User: The target is a START domain-containing protein from Aphanomyces, possibly just one domain of it.

Target sequence: MDVTFRDEDTAALVAMLDARQERKSRRNLQKKVYYRQDKQVHKYLKERVLELEAELCRLSRLPRSSVLPWHDTARGLRDEAFESLHHNRYLKKKVREYSCLGVLLRDFVDSSVVQSAPTGTWHASNLRLDRVRLHAHPDARRHGLDWLTQVMYHNTDKLLEKYAFPDRTPYSRLADVTVDTTSLDALSYVQRYQLELQLPLEAVLPLATSYFQSGASSEQLEVHYKTKQYLDVQMTKSIADSMTYDVVTNWSLYPQPGTTRLCRIFQDANRYVLVSQSIPDDEKLPSKNIDSKTLTWVVLDQVSPTVTIMRCLFVVSQGLDLRTGIYVPLLHEALADWNLDLRPIPPPARLDAFCQHVRTLGYRNIQSHDADFSKLFRCAI

Starting minibinder: MGYWARVGWDRLVKKNLLRLVKDPDADVEEIKEEIKEFVGDDSEETDKRIDAGIEKMKEIAKEI

This is the structural model for those sequences.
Amino acid sequence: MDVTFRDEDTAALVAMLDARQERKSRRNLQKKVYYRQDKQVHKYLKERVLELEAELCRLSRLPRSSVLPWHDTARGLRDEAFESLHHNRYLKKKVREYSCLGVLLRDFVDSSVVQSAPTGTWHASNLRLDRVRLHAHPDARRHGLDWLTQVMYHNTDKLLEKYAFPDRTPYSRLADVTVDTTSLDALSYVQRYQLELQLPLEAVLPLATSYFQSGASSEQLEVHYKTKQYLDVQMTKSIADSMTYDVVTNWSLYPQPGTTRLCRIFQDANRYVLVSQSIPDDEKLPSKNIDSKTLTWVVLDQVSPTVTIMRCLFVVSQGLDLRTGIYVPLLHEALADWNLDLRPIPPPARLDAFCQHVRTLGYRNIQSHDADFSKLFRCAI
Amino acid sequence: MGYWARVGWDRLVKKNLLRLVKDPDADVEEIKEEIKEFVGDDSEETDKRIDAGIEKMKEIAKEI
């Protein structure tokens, strides 16, 4: 408690509250724009499917030759029908691929336009990563896996700047958890770490890869109660040697769907970037009702022959109902995921109370990571 | 169970597995009370699941 509050502090608080209200109104407008864009894309896809179906119907009714023997005529009609069916399946496949690409490109363009605009915070929903469906068709799936990892990589420095990571100066250390409330449609949970490691980059790389990509070593307890299954091994290797896609199933009192992890490593001579994300909506996996998008960046920069700076950014979205496309309401998320009943709290105070609760409990996660990093890199935390 | 509940559950499981590895005779009722507090459901069905879950943790701890 600060007992020295003044009229200046009150005016600053009022100005902050006014700014918050203005941001809320702007975000409601942004939500309407994204909703309309989704509807426009869906309308286009429906019309395109109808066009392709009409083309298939026309192709199926091509006149047959009356000069062919009956056996040859019947075979010819069967072959034409098979060609038409195969062509229709091909066109439907292409429409699905272009649909997926169109959505991803539209989100990319919107993000680039926002980049030139003075406002807007990074949020998984802004790139629509939390709404992306990974398709089962191999061509669409390959493009999706590649794009999802590329978009994370190419936004690395933008996100480090957005979340105000310190410069790579010696003794810069950062470990915190915050709730990003700048989007009124959805919350994001943000954890940041920055550590100076007294190790050359080549010494840090295998340790970081083992911890962040594999997620298990023979010494870790998790190998005894979690199971991991690698997916699409041939496809991921064909995209990048470092790409892995797995499902981790944790033992639980009740059956739970597995958690996906798509990971890829990008490196230069002095920089190593590991990106990782969950894929809540994958056509090849059992349907989920509610899930959260998780995004991870691990950035290693060698600043001298013996010193590497590690910066980690973890972003977790508010729960998304995958059937409706609507984020789980605050009261429900707080109760279901944080065991916090916000109903006794007056509505205007609920968000602040929730954020304080998250910061309090999130501290335990920070302590756990600090212990892991100390052990892994043998550094003072 | 949402994302953060799963994180909490994972932390609880790791804590109690470490306890059982260090002391196979650890107080099962204390472990059960911690799990009941986390779950927040006092139904008889849940109580049975917790008992079975503790037996599973004991099995895992012996493999470690």

Expert: All structures here are computed, as is every verdict on whether a change helps, harms or maintains binding.

User: What does R49L do in the binder's third helix?

Expert: It is predicted to weaken binding. In the parent, Arg49 hydrogen-bonds to the backbone of target Leu253 and rests against Tyr254, both in a loop. Leucine is shorter and has no side-chain donor, and it finds no lasting contact as the binder shifts position. Arginine's reach and polar tip probably help hold this loop.

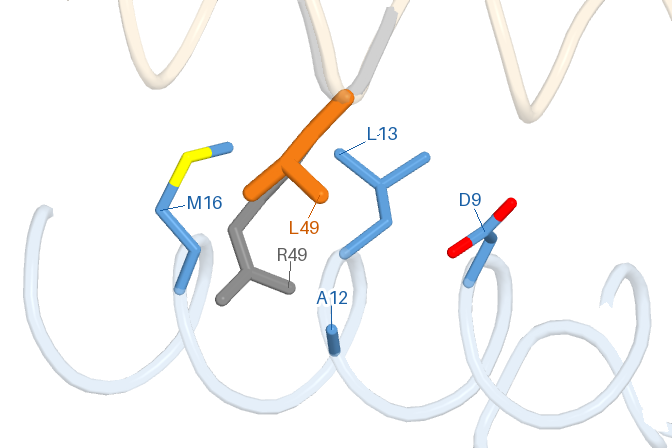
R49L with the old binder laid onto the new pose, showing the old side chain in gray, the new in orange, and target Asp9, Ala12, Leu13 and Met16 in blue. Only one of the repeated predictions is pictured each time, with dashes for its possible hydrogen bonds; a bond that most other predictions lack is treated as absent in the text.

User: And W4N, in the first helix?

Expert: Predicted binding is weaker. Binder Trp4 lies against target Tyr189, Val316, Asp337 and Trp338, and its backbone hydrogen-bonds to Asp337. Asn4 stays by Asp337 and Trp338 and adds hydrogen bonds to Glu8 and the Asp337 backbone, but it loses Tyr189 and Val316, and the pose moves. The new polar contacts apparently cannot replace a large ring in this mostly hydrophobic patch.

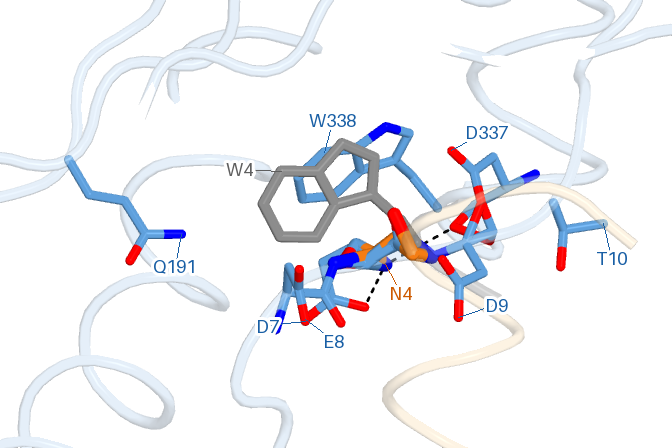
W4N amid target Glu8, Asp337, Trp338 and their neighbours.

User: How about D41N, in a binder loop?

Expert: The candidate ranks about the same. Aspartate and asparagine both only graze target Tyr254, so the charge seems unimportant here.

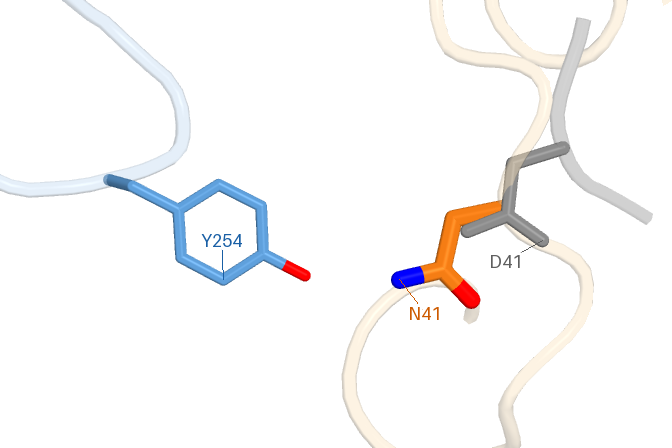
D41N beside target Tyr254.

User: What happens with L20F in the first helix?

Expert: Predicted binding is essentially unchanged. Neither side chain makes lasting contact with the target, so the added ring has no evident partner.

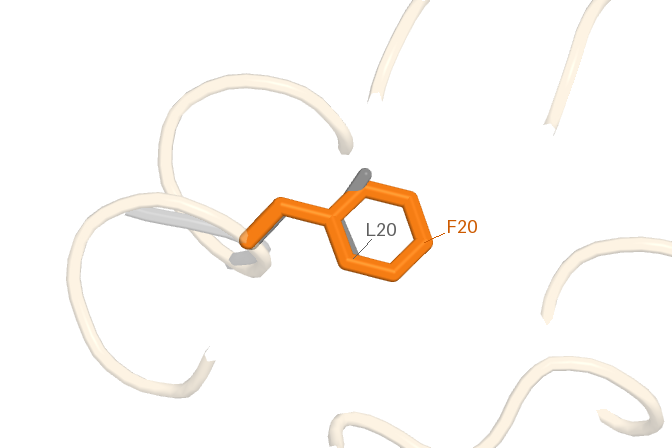
L20F with the old binder laid onto the new pose and no target residue near enough to draw.

User: Suppose V39Y in the second helix is paired with M57F in the third.

Expert: The pair is predicted to impair binding. Binder Val39 brushes target Leu253 and Met57 leans on Trp251, whereas neither aromatic replacement keeps a steady contact. The pose shifts, and binder Trp9 and Val13 also lose hold of Trp251. In return, Trp9 hydrogen-bonds to target Ser252 and binder Leu17 reaches Leu221. Losing Trp251 is a plausible cause, though neither change can be blamed separately.

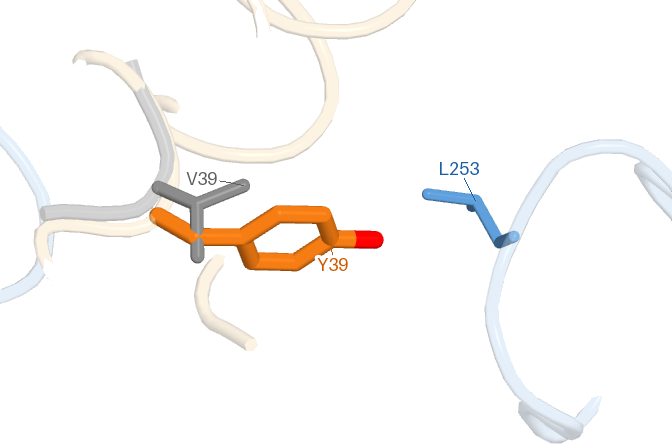
V39Y near target Leu253.

User: What about I60V, late in the third helix?

Expert: It ranks level with the parent. Valine is one carbon smaller yet still meets target His224, while binder Arg49 picks up contact with Leu253. That carbon looks dispensable.

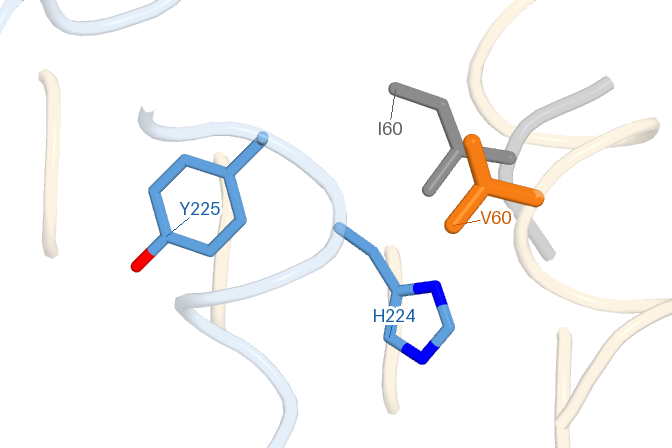
I60V with target His224 and Tyr225.

User: How does A5E fare in the first helix?

Expert: It is predicted to leave binding much as it is. Binder Ala5 hydrogen-bonds to target Asp337 through its backbone, and Glu5 does too. This puts like charges close together, with no apparent penalty, perhaps because the bond needs no particular side chain.

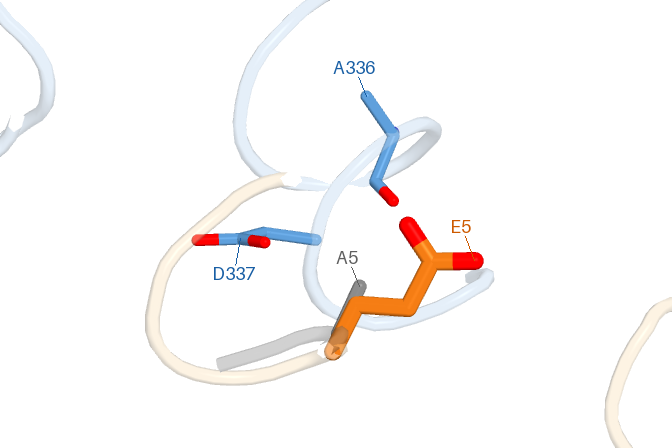
A5E next to target Ala336 and Asp337.

User: And R6Y, one position along?

Expert: This candidate ranks worse. Binder Arg6 forms a salt bridge with Asp291 in a target loop. Uncharged tyrosine gives that up and settles against target Asn250 and Thr259, which suggests the charge pair is worth more than the new packing.

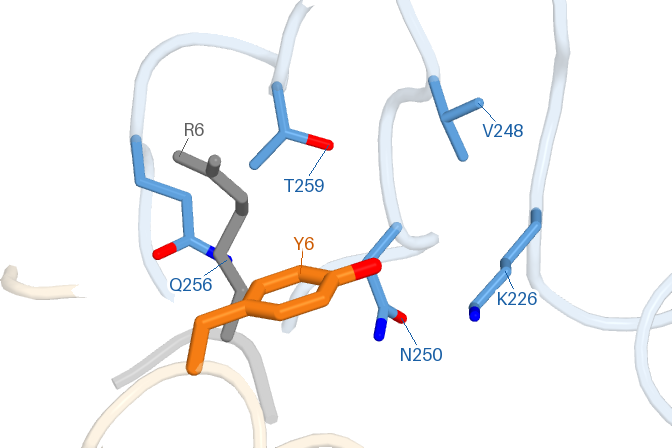
R6Y with the old binder laid onto the new pose, near target Lys226, Asn250 and Thr259.

User: What if Y3L and A5R are combined in that helix?

Expert: Predicted binding is far weaker. In the parent, Tyr3 covers target Thr294 and Val316, and the backbones of Tyr3 and Ala5 both hydrogen-bond to Asp337. The candidate cannot be placed reliably, so its contacts are unknown. Losing the ring may matter, but so may adding arginine, even though glutamate is tolerated at position 5.

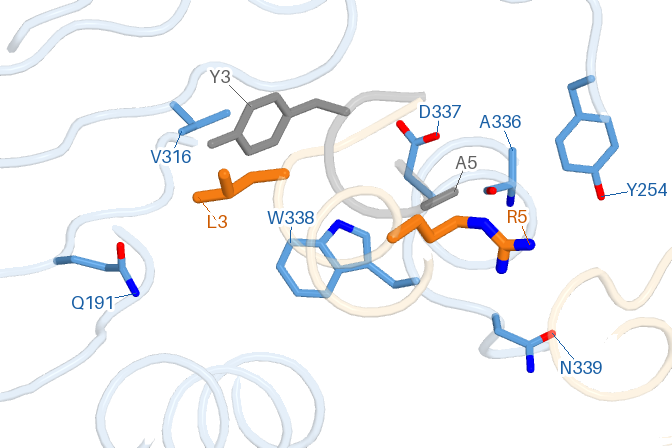
Y3L and A5R, with target residues including Val316, Asp337 and Trp338.

User: What comes of L17I in the first helix with I60F in the third?

Expert: Together they make little difference to predicted binding. Binder Ile17 keeps leucine's contact with target Tyr225 and adds Leu221. Phe60 extends beyond His224 to Tyr225 and Trp251, and binder Glu63 gains a hydrogen bond to His224. The contacts do not explain why this broader interface brings no benefit.

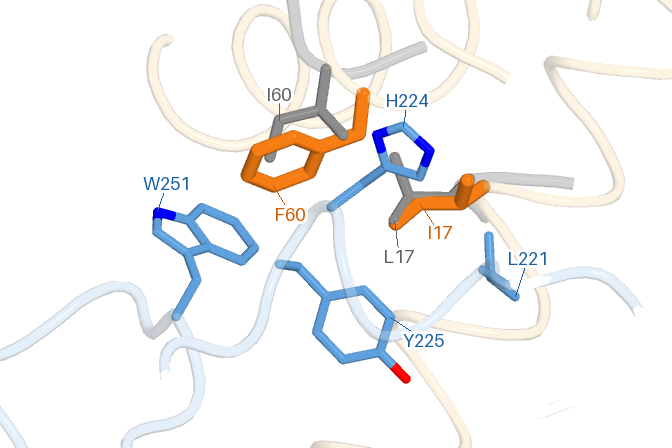
L17I and I60F with target Leu221, His224, Tyr225 and Trp251.

User: And G2A, in the binder's opening loop, together with R49Q?

Expert: The candidate ranks far worse. The parent's Gly2 backbone hydrogen-bonds to target Asp337, while Arg49 holds Leu253 and Tyr254. No trustworthy arrangement emerges with the replacements. Alanine may restrict a backbone shape that glycine allows, and glutamine lacks arginine's length and charge. Trouble at position 49 would fit R49L, but the two effects cannot be separated.

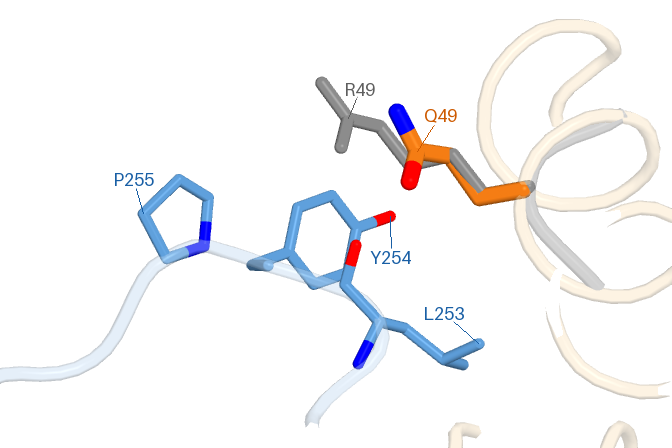
R49Q with the variant laid onto the parent's pose, beside target Leu253, Tyr254 and Pro255.

User: What about V13L in the first helix with G53L in the third?

Expert: They are predicted to improve binding, and this candidate becomes the parent. Binder Leu13 keeps valine's contacts with target Tyr225 and Trp251. Gly53 hardly reaches target Trp251 and Leu253, but Leu53 nestles against both. As the pose adjusts, binder Val39 and Arg49 also pack against Leu253, Leu17 trades Tyr225 for Leu221, and Trp9 stops packing against Trp251. Filling the space beside the hydrophobic loop may explain the gain, and leucine suits a helix better than glycine does, but the credit belongs to the pair.

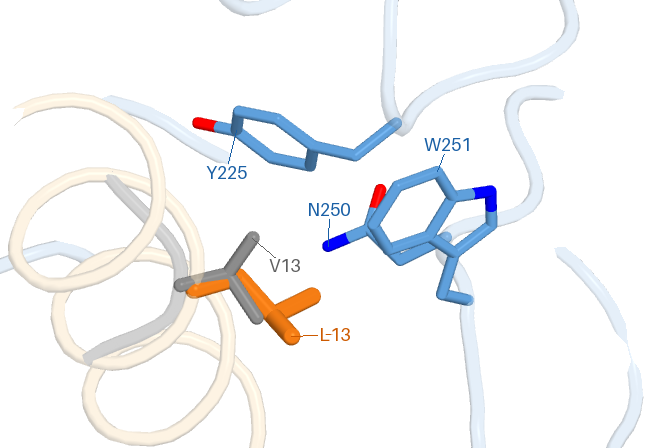
V13L with the old binder laid onto the new pose, near target Tyr225, Asn250 and Trp251.

User: On that parent, what does I60A do?

Expert: Predicted binding is stronger, so the change is kept. Binder Ile60 now touches target His224 and Trp251, while Ala60 retains only Trp251, and the pose shifts again. A lost contact does not itself explain a gain. Alanine may let the helix settle better in this parent, but valine and phenylalanine (the latter with L17I) are neutral in the earlier one, so smaller is not necessarily better.

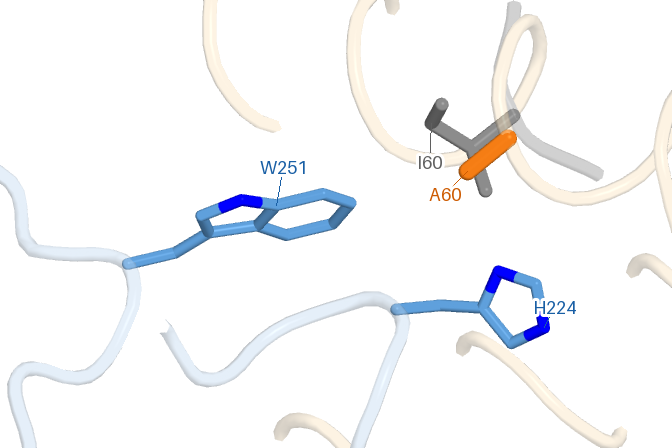
I60A with target His224 and Trp251.

User: Which design is best overall?

Expert: The one carrying V13L, G53L and I60A. It ranks far better than the start, and its modelled interface is confident.

Final sequence: MGYWARVGWDRLLKKNLLRLVKDPDADVEEIKEEIKEFVGDDSEETDKRIDALIEKMKEAAKEI

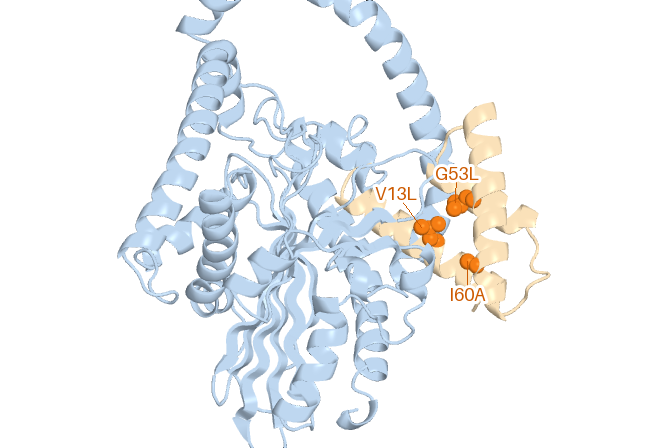
The whole final complex, with the target pale blue, the binder pale orange and the changed side chains as orange spheres.

User: So what does this target want from a binder?

Expert: The predictions favor a binder whose residues 2 to 4 present their backbone to target Asp337, with a large aromatic at position 4 against Tyr189, Val316 and Trp338. Gly2 and Tyr3 are prudent to keep, although neither is tested alone. Arginine is preferred at position 6, to pair with target Asp291, and at 49, to hold Leu253 and Tyr254.

They also favor hydrophobic cover for target Trp251 and Leu253, supplied by binder Leu53, Met57 and Ala60, with Leu13 against nearby Tyr225. Binder Trp9 hydrogen-bonds to the Trp251 backbone, and Asp10 and Lys14 pair with target Lys226 and Glu222, though these three positions are untested.

The changes at binder positions 20 and 41 offer little. The predictions argue against a small polar residue at 4, trading either arginine for an uncharged side chain, and placing aromatics at 39 and 57 together.